Designing a minibinder against a HutD/Ves family protein

The starting design is a 63-residue minibinder whose strands and loops rest on the strands and loops of its target, a HutD/Ves family protein from Pseudohalocynthiibacter. No affinity measurements stand behind what follows; structures and outcomes alike are predictions.

Target sequence: MMRIVSSDQFRTSRWKNGGGLTHEIEKEEDSLGLVWRLSVAEVASDGPFSSFPGLTRILTVIDGAGLDLVHADGTINALPLTPVRFSGALPVEGRLIGGKILNFNAIFDEAKVRISVAVLRSSDDFPSDFEACGQFVLYCIAGEMQIEGQCVAPGDAAFFDTNPNRAIISENACALLVMLQKRS

Starting design: MKYYFNNFEAKYDEKKDAYYFTTPAGLKIFLKEEDGKLYAWVDLPGYDKKYELKSKYKLVKKK

Predicted starting complex, target first:
Amino acid sequence: MMRIVSSDQFRTSRWKNGGGLTHEIEKEEDSLGLVWRLSVAEVASDGPFSSFPGLTRILTVIDGAGLDLVHADGTINALPLTPVRFSGALPVEGRLIGGKILNFNAIFDEAKVRISVAVLRSSDDFPSDFEACGQFVLYCIAGEMQIEGQCVAPGDAAFFDTNPNRAIISENACALLVMLQKRS
Amino acid sequence: MKYYFNNFEAKYDEKKDAYYFTTPAGLKIFLKEEDGKLYAWVDLPGYDKKYELKSKYKLVKKK
Repeated sequence: MMRIVSSDQFRTSRWKNGGGLTHEIEKEEDSLGLVWRLSVAEVASDGPFSSFPGLTRILTVIDGAGLDLVHADGTINALPLTPVRFSGALPVEGRLIGGKILNFNAIFDEAKVRISVAVLRSSDDFPSDFEACGQFVLYCIAGEMQIEGQCVAPGDAAFFDTNPNRAIISENACALLVMLQKRS
Repeated sequence: MKYYFNNFEAKYDEKKDAYYFTTPAGLKIFLKEEDGKLYAWVDLPGYDKKYELKSKYKLVKKK
């Protein structure tokens, strides 16, 4: 059964420096701390990114020209619709390639969960190596998606216990598919 | 002579009269100079908004 979290249900927090906003979609914690968190962040200016020691981050620019993440040993090019994975402990400075961006974030403890992110532009983009069962999230970036007789619109996150590879992705639509696999 | 955007080799598309490079995800990003400014857009219908780039990002000719 699909569960939709609409963008007006996200929990919004403002960055201390005023340089951005974070819209938390959903998180899971255990008695020891964070297992995973999904969010959309607005980055309005160049500046340092928050540190998440012990966690892994997958960042995908979903609106805007992109972001360079500058660190001591080089630069990670977070280009549009191109997921980048890096350690949450890595000190990075974000430098906007153009104006303001939105980015989708998965921040997680790799000892507890494995997360994969794929970009879907059509039904042919569903990854063949994603599992059939598990926790899945479809996040609609543009256009719309139809699944189980319901519409998933831009800014909505739809949650599933099985791979939603039957979803119909409309012309001019774009989405992220997130697979979350608990490590046992 | 070749053109680059950052470290990506750019190719010319005659129909769009624009350069483009391909991301590691296989997505084309188009680049076109208009009125002294560089614009970029993703080659994806419905997601192809043009973005003005900061002036330090430019097409560079290299040997």

Binder Phe8, Phe21, Thr23, Ala25, Leu27, Ile29 and Val42 cover the target's largely nonpolar loop from Leu79 to Thr82. Binder Tyr47 and Tyr51 reach the area around target Asp63, while binder Lys54 and Tyr57 meet target Ile97. Each new design is made from, and compared with, the best so far, called the working design.

Could A25Y/G46D/Y57K give the binder a tighter hold on the target? Binder Ala25 touches target Thr82, Gly46 grazes target Ala142 and Asn172, and Tyr57 hydrogen-bonds to target Asp68 and rests on Ile97. No, the predicted hold is far looser. No reliable pose emerges, so contacts cannot explain the loss.

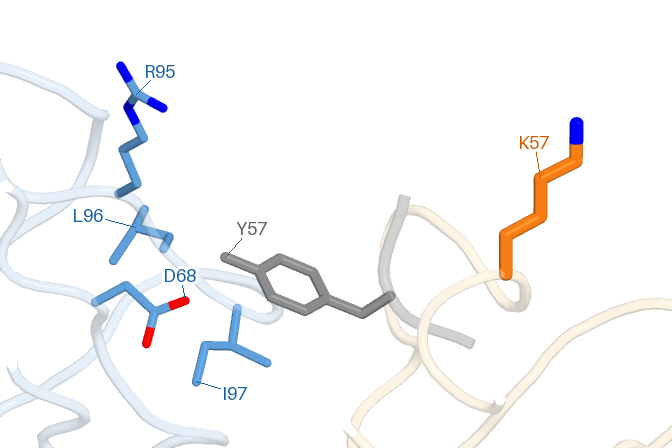
Y57K is overlaid on the earlier pose near target Asp68 and Ile97, with the old side chain gray, the new one orange and target residues blue. Dashes in these pictures mark polar contacts in a single prediction; the text goes by what most predictions agree on, which may be fewer bonds.

Suppose F8T/L44I/Y47F is introduced. Binder Phe8 touches target Leu79, and Leu44 meets target Arg121 and Cys174. Binder Tyr47 hydrogen-bonds to the backbone of target Ile62 and Asp63 and touches Ile62, Leu81 and Ile141. What happens to binding? It is predicted to weaken. Binder Phe47 touches target Ala142, Ile44 keeps only target Cys174, and Thr8 and Thr23 leave target Leu79. Uncovering that leucine may be part of the cost.

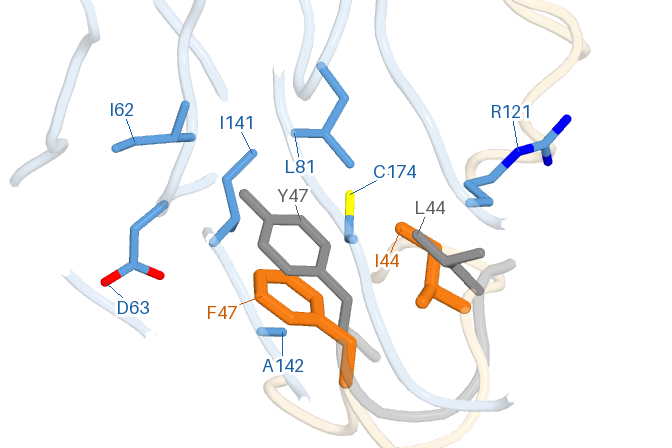
Y47F/L44I is shown with target Ile62, Asp63, Arg121, Ala142 and Cys174.

Does the binder attach better after F8V/L27Q/L53M? Binder Phe8 lies on target Leu79, Leu27 meets target Leu81 and Arg121, and Leu53 brushes target Ala65, Ile97 and Gly98. No, it is predicted to attach far less well. Its placement is uncertain, though a smaller valine and a polar glutamine may cover the target's leucines poorly.

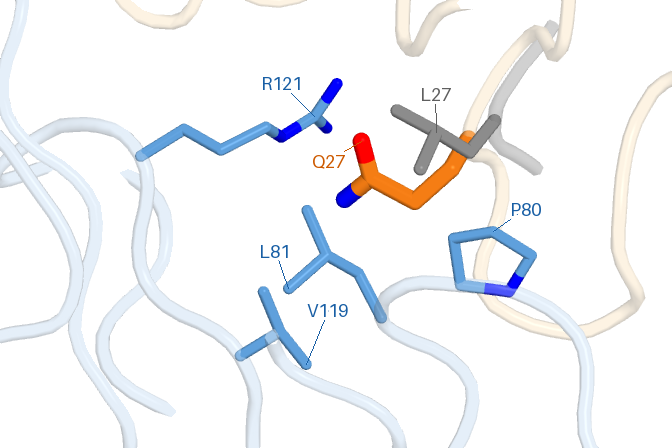
L27Q is shown with target Pro80, Leu81, Val119 and Arg121.

Could F21Y/P24A/Y57Q tighten the hold? Binder Phe21 rests on target Leu79, Pro24 grazes target Leu79 and Thr82, and Tyr57 engages target Asp68 and Ile97. No, the modelled hold is much looser, and there is no dependable pose to show why.

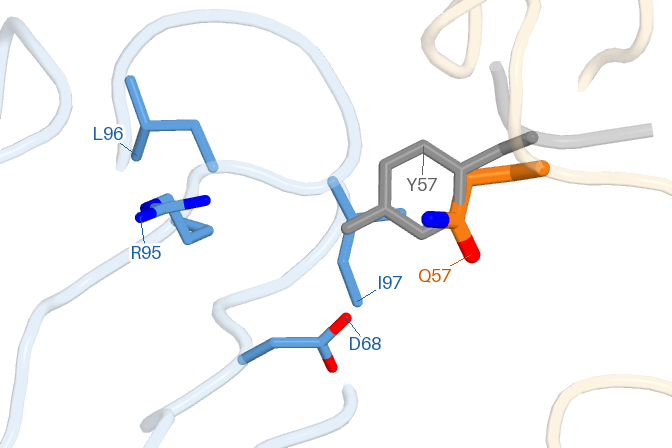
Y57Q is shown with target Asp68, Arg95, Leu96 and Ile97.

Suppose the binder carries N6K/Y47F. Its Asn6 only skims target Asp68 and Asn77, while its Tyr47 hydrogen-bonds to the target backbone. How does binding respond? It is predicted to improve, and this becomes the working design. Binder Lys6 forms a salt bridge with target Asp68 and a hydrogen bond with Asn77. Binder Phe47 gives up the backbone bonds and nestles among target Leu81, Ile141, Ala142 and Cys174. Both the charge pair and the nonpolar fit may help, but Y47F also appears in an earlier losing design, and neither change is tested alone.

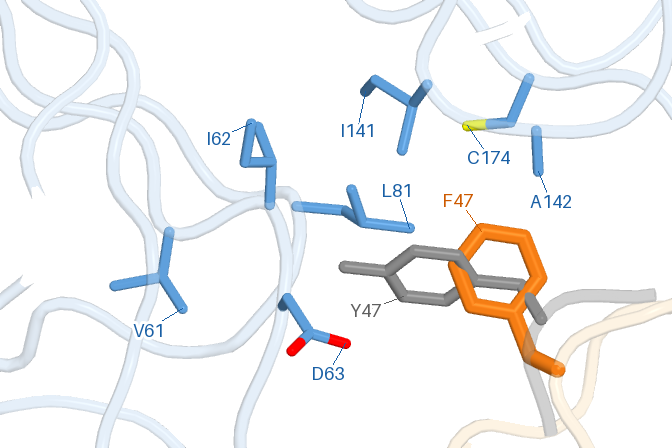
Y47F is shown with target Ile62, Leu81, Ile141, Ala142 and Cys174.

Does F21Y/Y51I help the binder attach? Binder Phe21 touches target Leu79. Binder Tyr51 lies over target Gly64 and Ala65, hydrogen-bonding to Asp63 and the Gly64 backbone. No, predicted attachment is far poorer. Binder Tyr21 and Ile51 keep the packing, but the hydrogen bonds disappear. Isoleucine has no hydroxyl to supply them, a plausible cause, though the hydroxyl added at position 21 may also hurt.

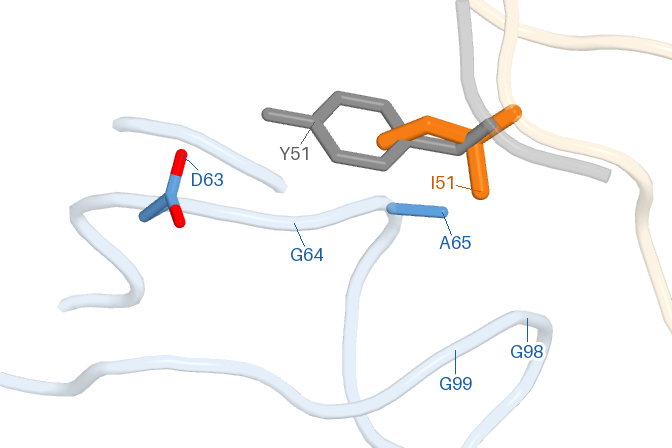
Y51I is shown with target Asp63, Gly64 and Ala65.

Could F5I/L44W/K49S give a firmer hold? Binder Phe5 grazes target Ile97, Leu44 rests on target Arg121, and Lys49 skims target Asp63. No, the computed hold is looser. Binder Trp44 adds hydrogen bonds to the backbone of target Asn172 and Ala173, but binder Ile5 and Ser49 make no lasting contact, and Lys6 loses target Asn77. The losses may outweigh the new bonds.

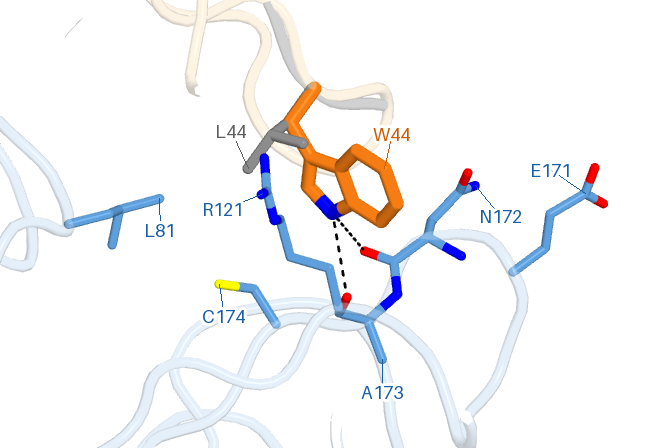
L44W is shown with target Arg121, Asn172 and Ala173.

Suppose T23S/I29M is introduced where binder Thr23 touches target Leu79 and Ile29 touches target Pro80. What happens to binding? Little change is predicted, so the working design stays. Binder Met29 still covers target Pro80. Binder Ser23 makes only faint contact, but Pro24 and Ala25 settle against target Thr82, perhaps compensating.

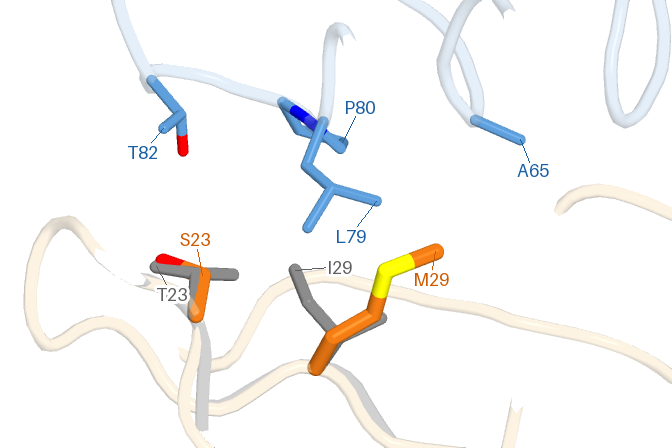
T23S/I29M is shown with target Leu79, Pro80 and Thr82.

Does the binder attach better after A25R/G26F/L27F? Binder Ala25 brushes target Leu81, Thr82 and Arg121, Gly26 grazes that arginine, and Leu27 rests on target Leu81. No, it is expected to attach much less well. Binder Arg25 reaches target Pro83, Phe26 still hardly engages, and Phe27 adds target Arg121, while binder Tyr57 loses its packing against target Asp68. These contacts do not account for so large a drop.

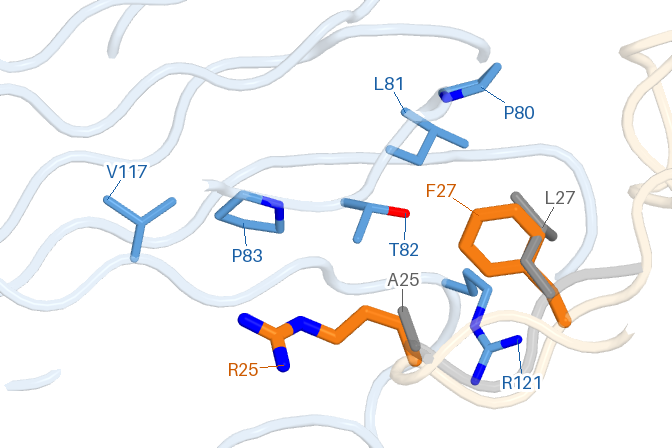
A25R/L27F is shown with target Leu81, Thr82, Pro83 and Arg121.

Could A25M/I29M/L53F strengthen the hold? Binder Ala25 sits lightly by target Thr82, Ile29 covers target Pro80, and Leu53 touches target Ile97. No, the predicted hold is far looser. Binder Met25 meets target Thr82 and Pro83, Met29 keeps target Pro80, and Phe53 adds target Ala65. Since I29M is tolerated alongside T23S, bulk at binder position 25 or 53 is the likelier problem, although the contacts reveal no defect.

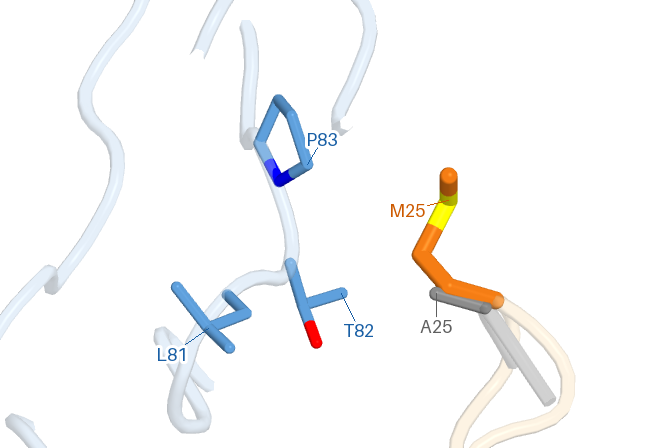
A25M is shown with target Leu81, Thr82 and Pro83.

Suppose the binder carries P24W/Y51T/L53S. Its Pro24 grazes target Leu79, Tyr51 bonds to target Asp63 and Gly64, and Leu53 rests on target Ile97. What becomes of binding? It is predicted to weaken greatly, with no trustworthy pose. Threonine and serine may be too short to replace those contacts, and the bulky tryptophan could also interfere.

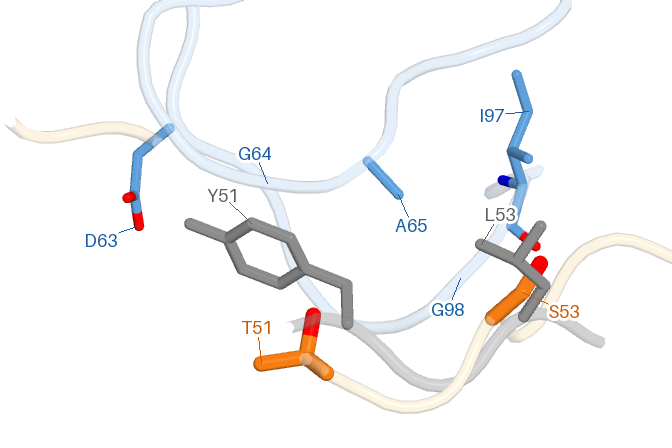
Y51T/L53S is overlaid on the earlier pose near target Asp63, Gly64 and Ile97.

Does F5W/L27I/Y57N help the binder attach? Binder Phe5 skims target Ile97, Leu27 touches target Leu81, and Tyr57 hydrogen-bonds to target Asp68 and lies on Ile97. Yes, it is predicted to attach better, and these changes join the working design. Binder Trp5 spans target Leu79 and Ile97, Ile27 meets target Leu81 and Arg121, and Asn57 hydrogen-bonds to the target Ile97 backbone. Binder Thr23 gains a hydrogen bond to target Thr82, while Lys6 loses its bond to target Asn77. The broad tryptophan ring may help by joining two nonpolar patches, but the credit belongs to the set.

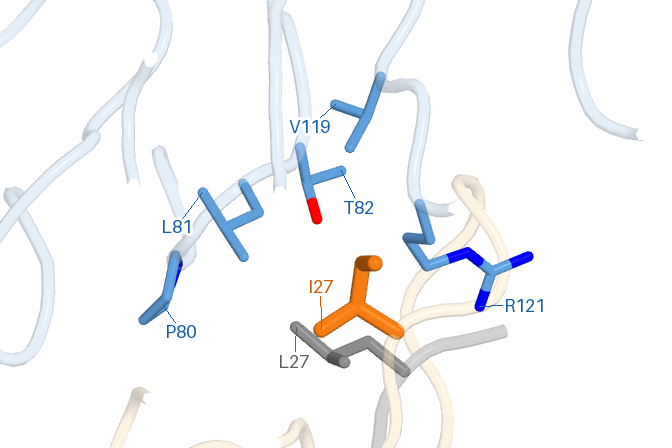
L27I is shown with target Leu81, Thr82, Val119 and Arg121.

Could I27W/F47N/K54S give a tighter hold? Binder Ile27 touches target Leu81 and Arg121, and Phe47 occupies the patch around target Ile141. Binder Lys54 forms a salt bridge with target Asp46, touches Leu96 and shares a backbone hydrogen bond with Ile97. No, the modelled hold is far looser. Binder Trp27 gains target Val119 and a bond to the Leu81 backbone, but binder Asn47 disengages and Ser54 holds only target Ile97. Losing both the nonpolar ring and the charge pair probably outweighs the gains.

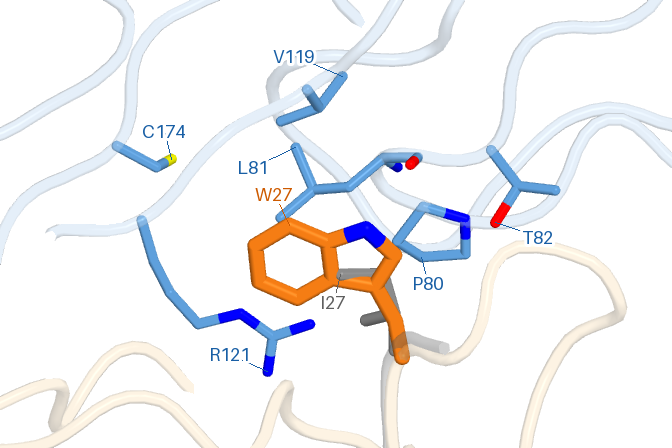
I27W is shown with target Leu81, Val119 and Arg121.

Suppose F47H/Y51W/L53Q is introduced. Binder Phe47 sits among target Leu81, Ile141, Ala142 and Cys174, Tyr51 bonds to target Asp63 and Gly64, and Leu53 covers target Ile97. What happens to binding? It is expected to weaken sharply. Binder His47 hydrogen-bonds to target Asp63 and the Ile62 and Ile141 backbones but leaves most of the nonpolar patch. Binder Trp51 spreads to target Gly98 and Gly99 without tyrosine's hydrogen bonds, Gln53 hardly engages, and Thr23 loses target Leu79 and Thr82. The new polar bonds seem a poor exchange.

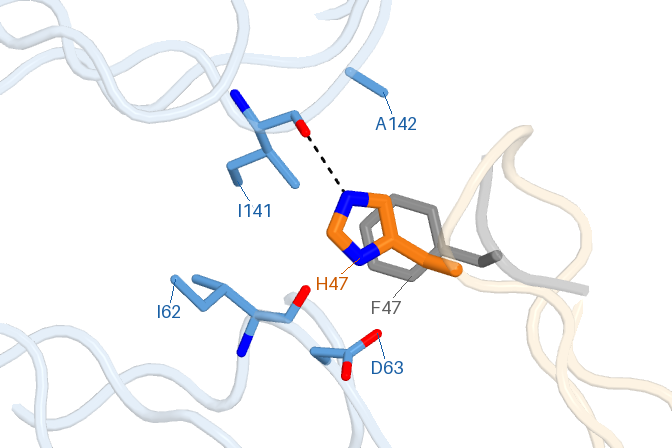
F47H is shown near target Ile62, Asp63 and Ile141, with the old binder overlaid on the new pose.

Does the binder attach better after P45S/K54R? Binder Pro45 touches target Asn172, and Lys54 pairs with target Asp46 beside Leu96 and Ile97. No, predicted attachment is about as before, and the working design stays. Binder Ser45 keeps its contact, while Arg54 keeps the salt bridge and adds a bond to the target Leu96 backbone. Binder Lys49 pairs with target Asp63, but Gly26 and Ile27 lose target Arg121. Gains and losses may cancel.

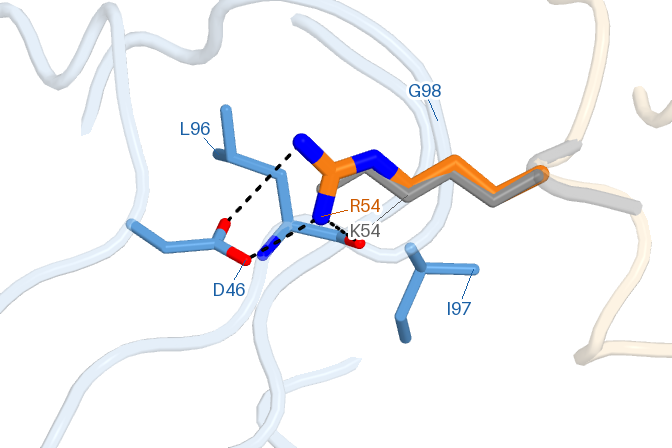
K54R is shown with target Asp46, Leu96 and Ile97.

Could K6L/I29T/Y51M tighten the hold? Binder Lys6 pairs with target Asp68, Ile29 covers target Pro80, and Tyr51 bonds to target Asp63 and Gly64. No, the computed hold is much looser. Binder Leu6 cannot form the salt bridge, Thr29 loses steady contact, and Met51 lies on target Gly64 and Ala65 without hydrogen bonds. Any of these losses could contribute.

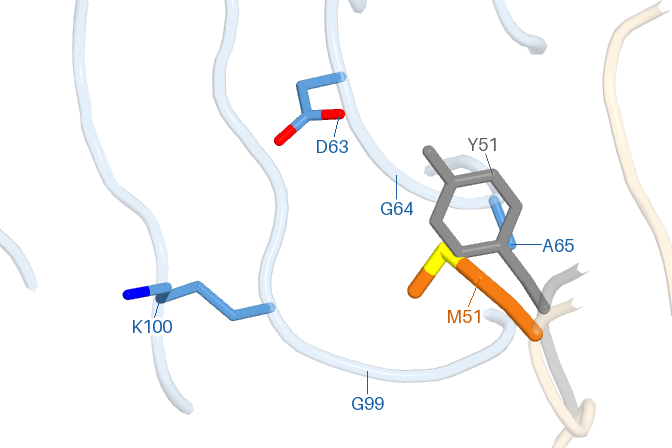
Y51M is shown with target Asp63, Gly64 and Ala65.

The best design overall carries F5W/N6K/L27I/Y47F/Y57N. It is predicted to bind far better than the start, with a confidently modelled interface.

Final design: MKYYWKNFEAKYDEKKDAYYFTTPAGIKIFLKEEDGKLYAWVDLPGFDKKYELKSKNKLVKKK

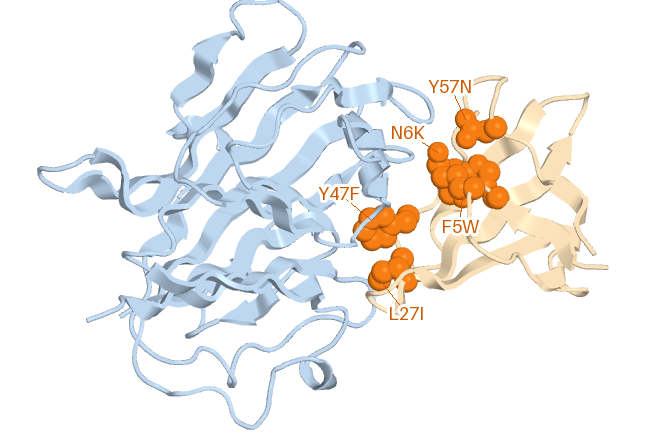
The final complex shows the target in pale blue and the binder in pale orange, with side chains that differ from the start as orange spheres.

For this target, the predictions favor nonpolar cover over Leu79, Pro80 and Leu81, supplied by binder Trp5, Phe8, Phe21, Ile27, Ile29 and Val42. They also favor binder Phe47 against the target Ile141 patch and binder Leu53 on target Ile97. Around this cover, they favor positive side chains at binder positions 6 and 54, facing target Asp68 and Asp46 respectively. Binder Tyr51 supplies hydrogen bonds to target Asp63 and Gly64, and binder Asn57 supplies one to the target Ile97 backbone.

The predictions argue against replacing binder Tyr51, shrinking Phe8, enlarging Ala25, or putting polar side chains at binder positions 47 and 53. Because every design combines changes, each of these preferences is an inference, and extra bulk or contacts alone do not reliably improve predicted binding.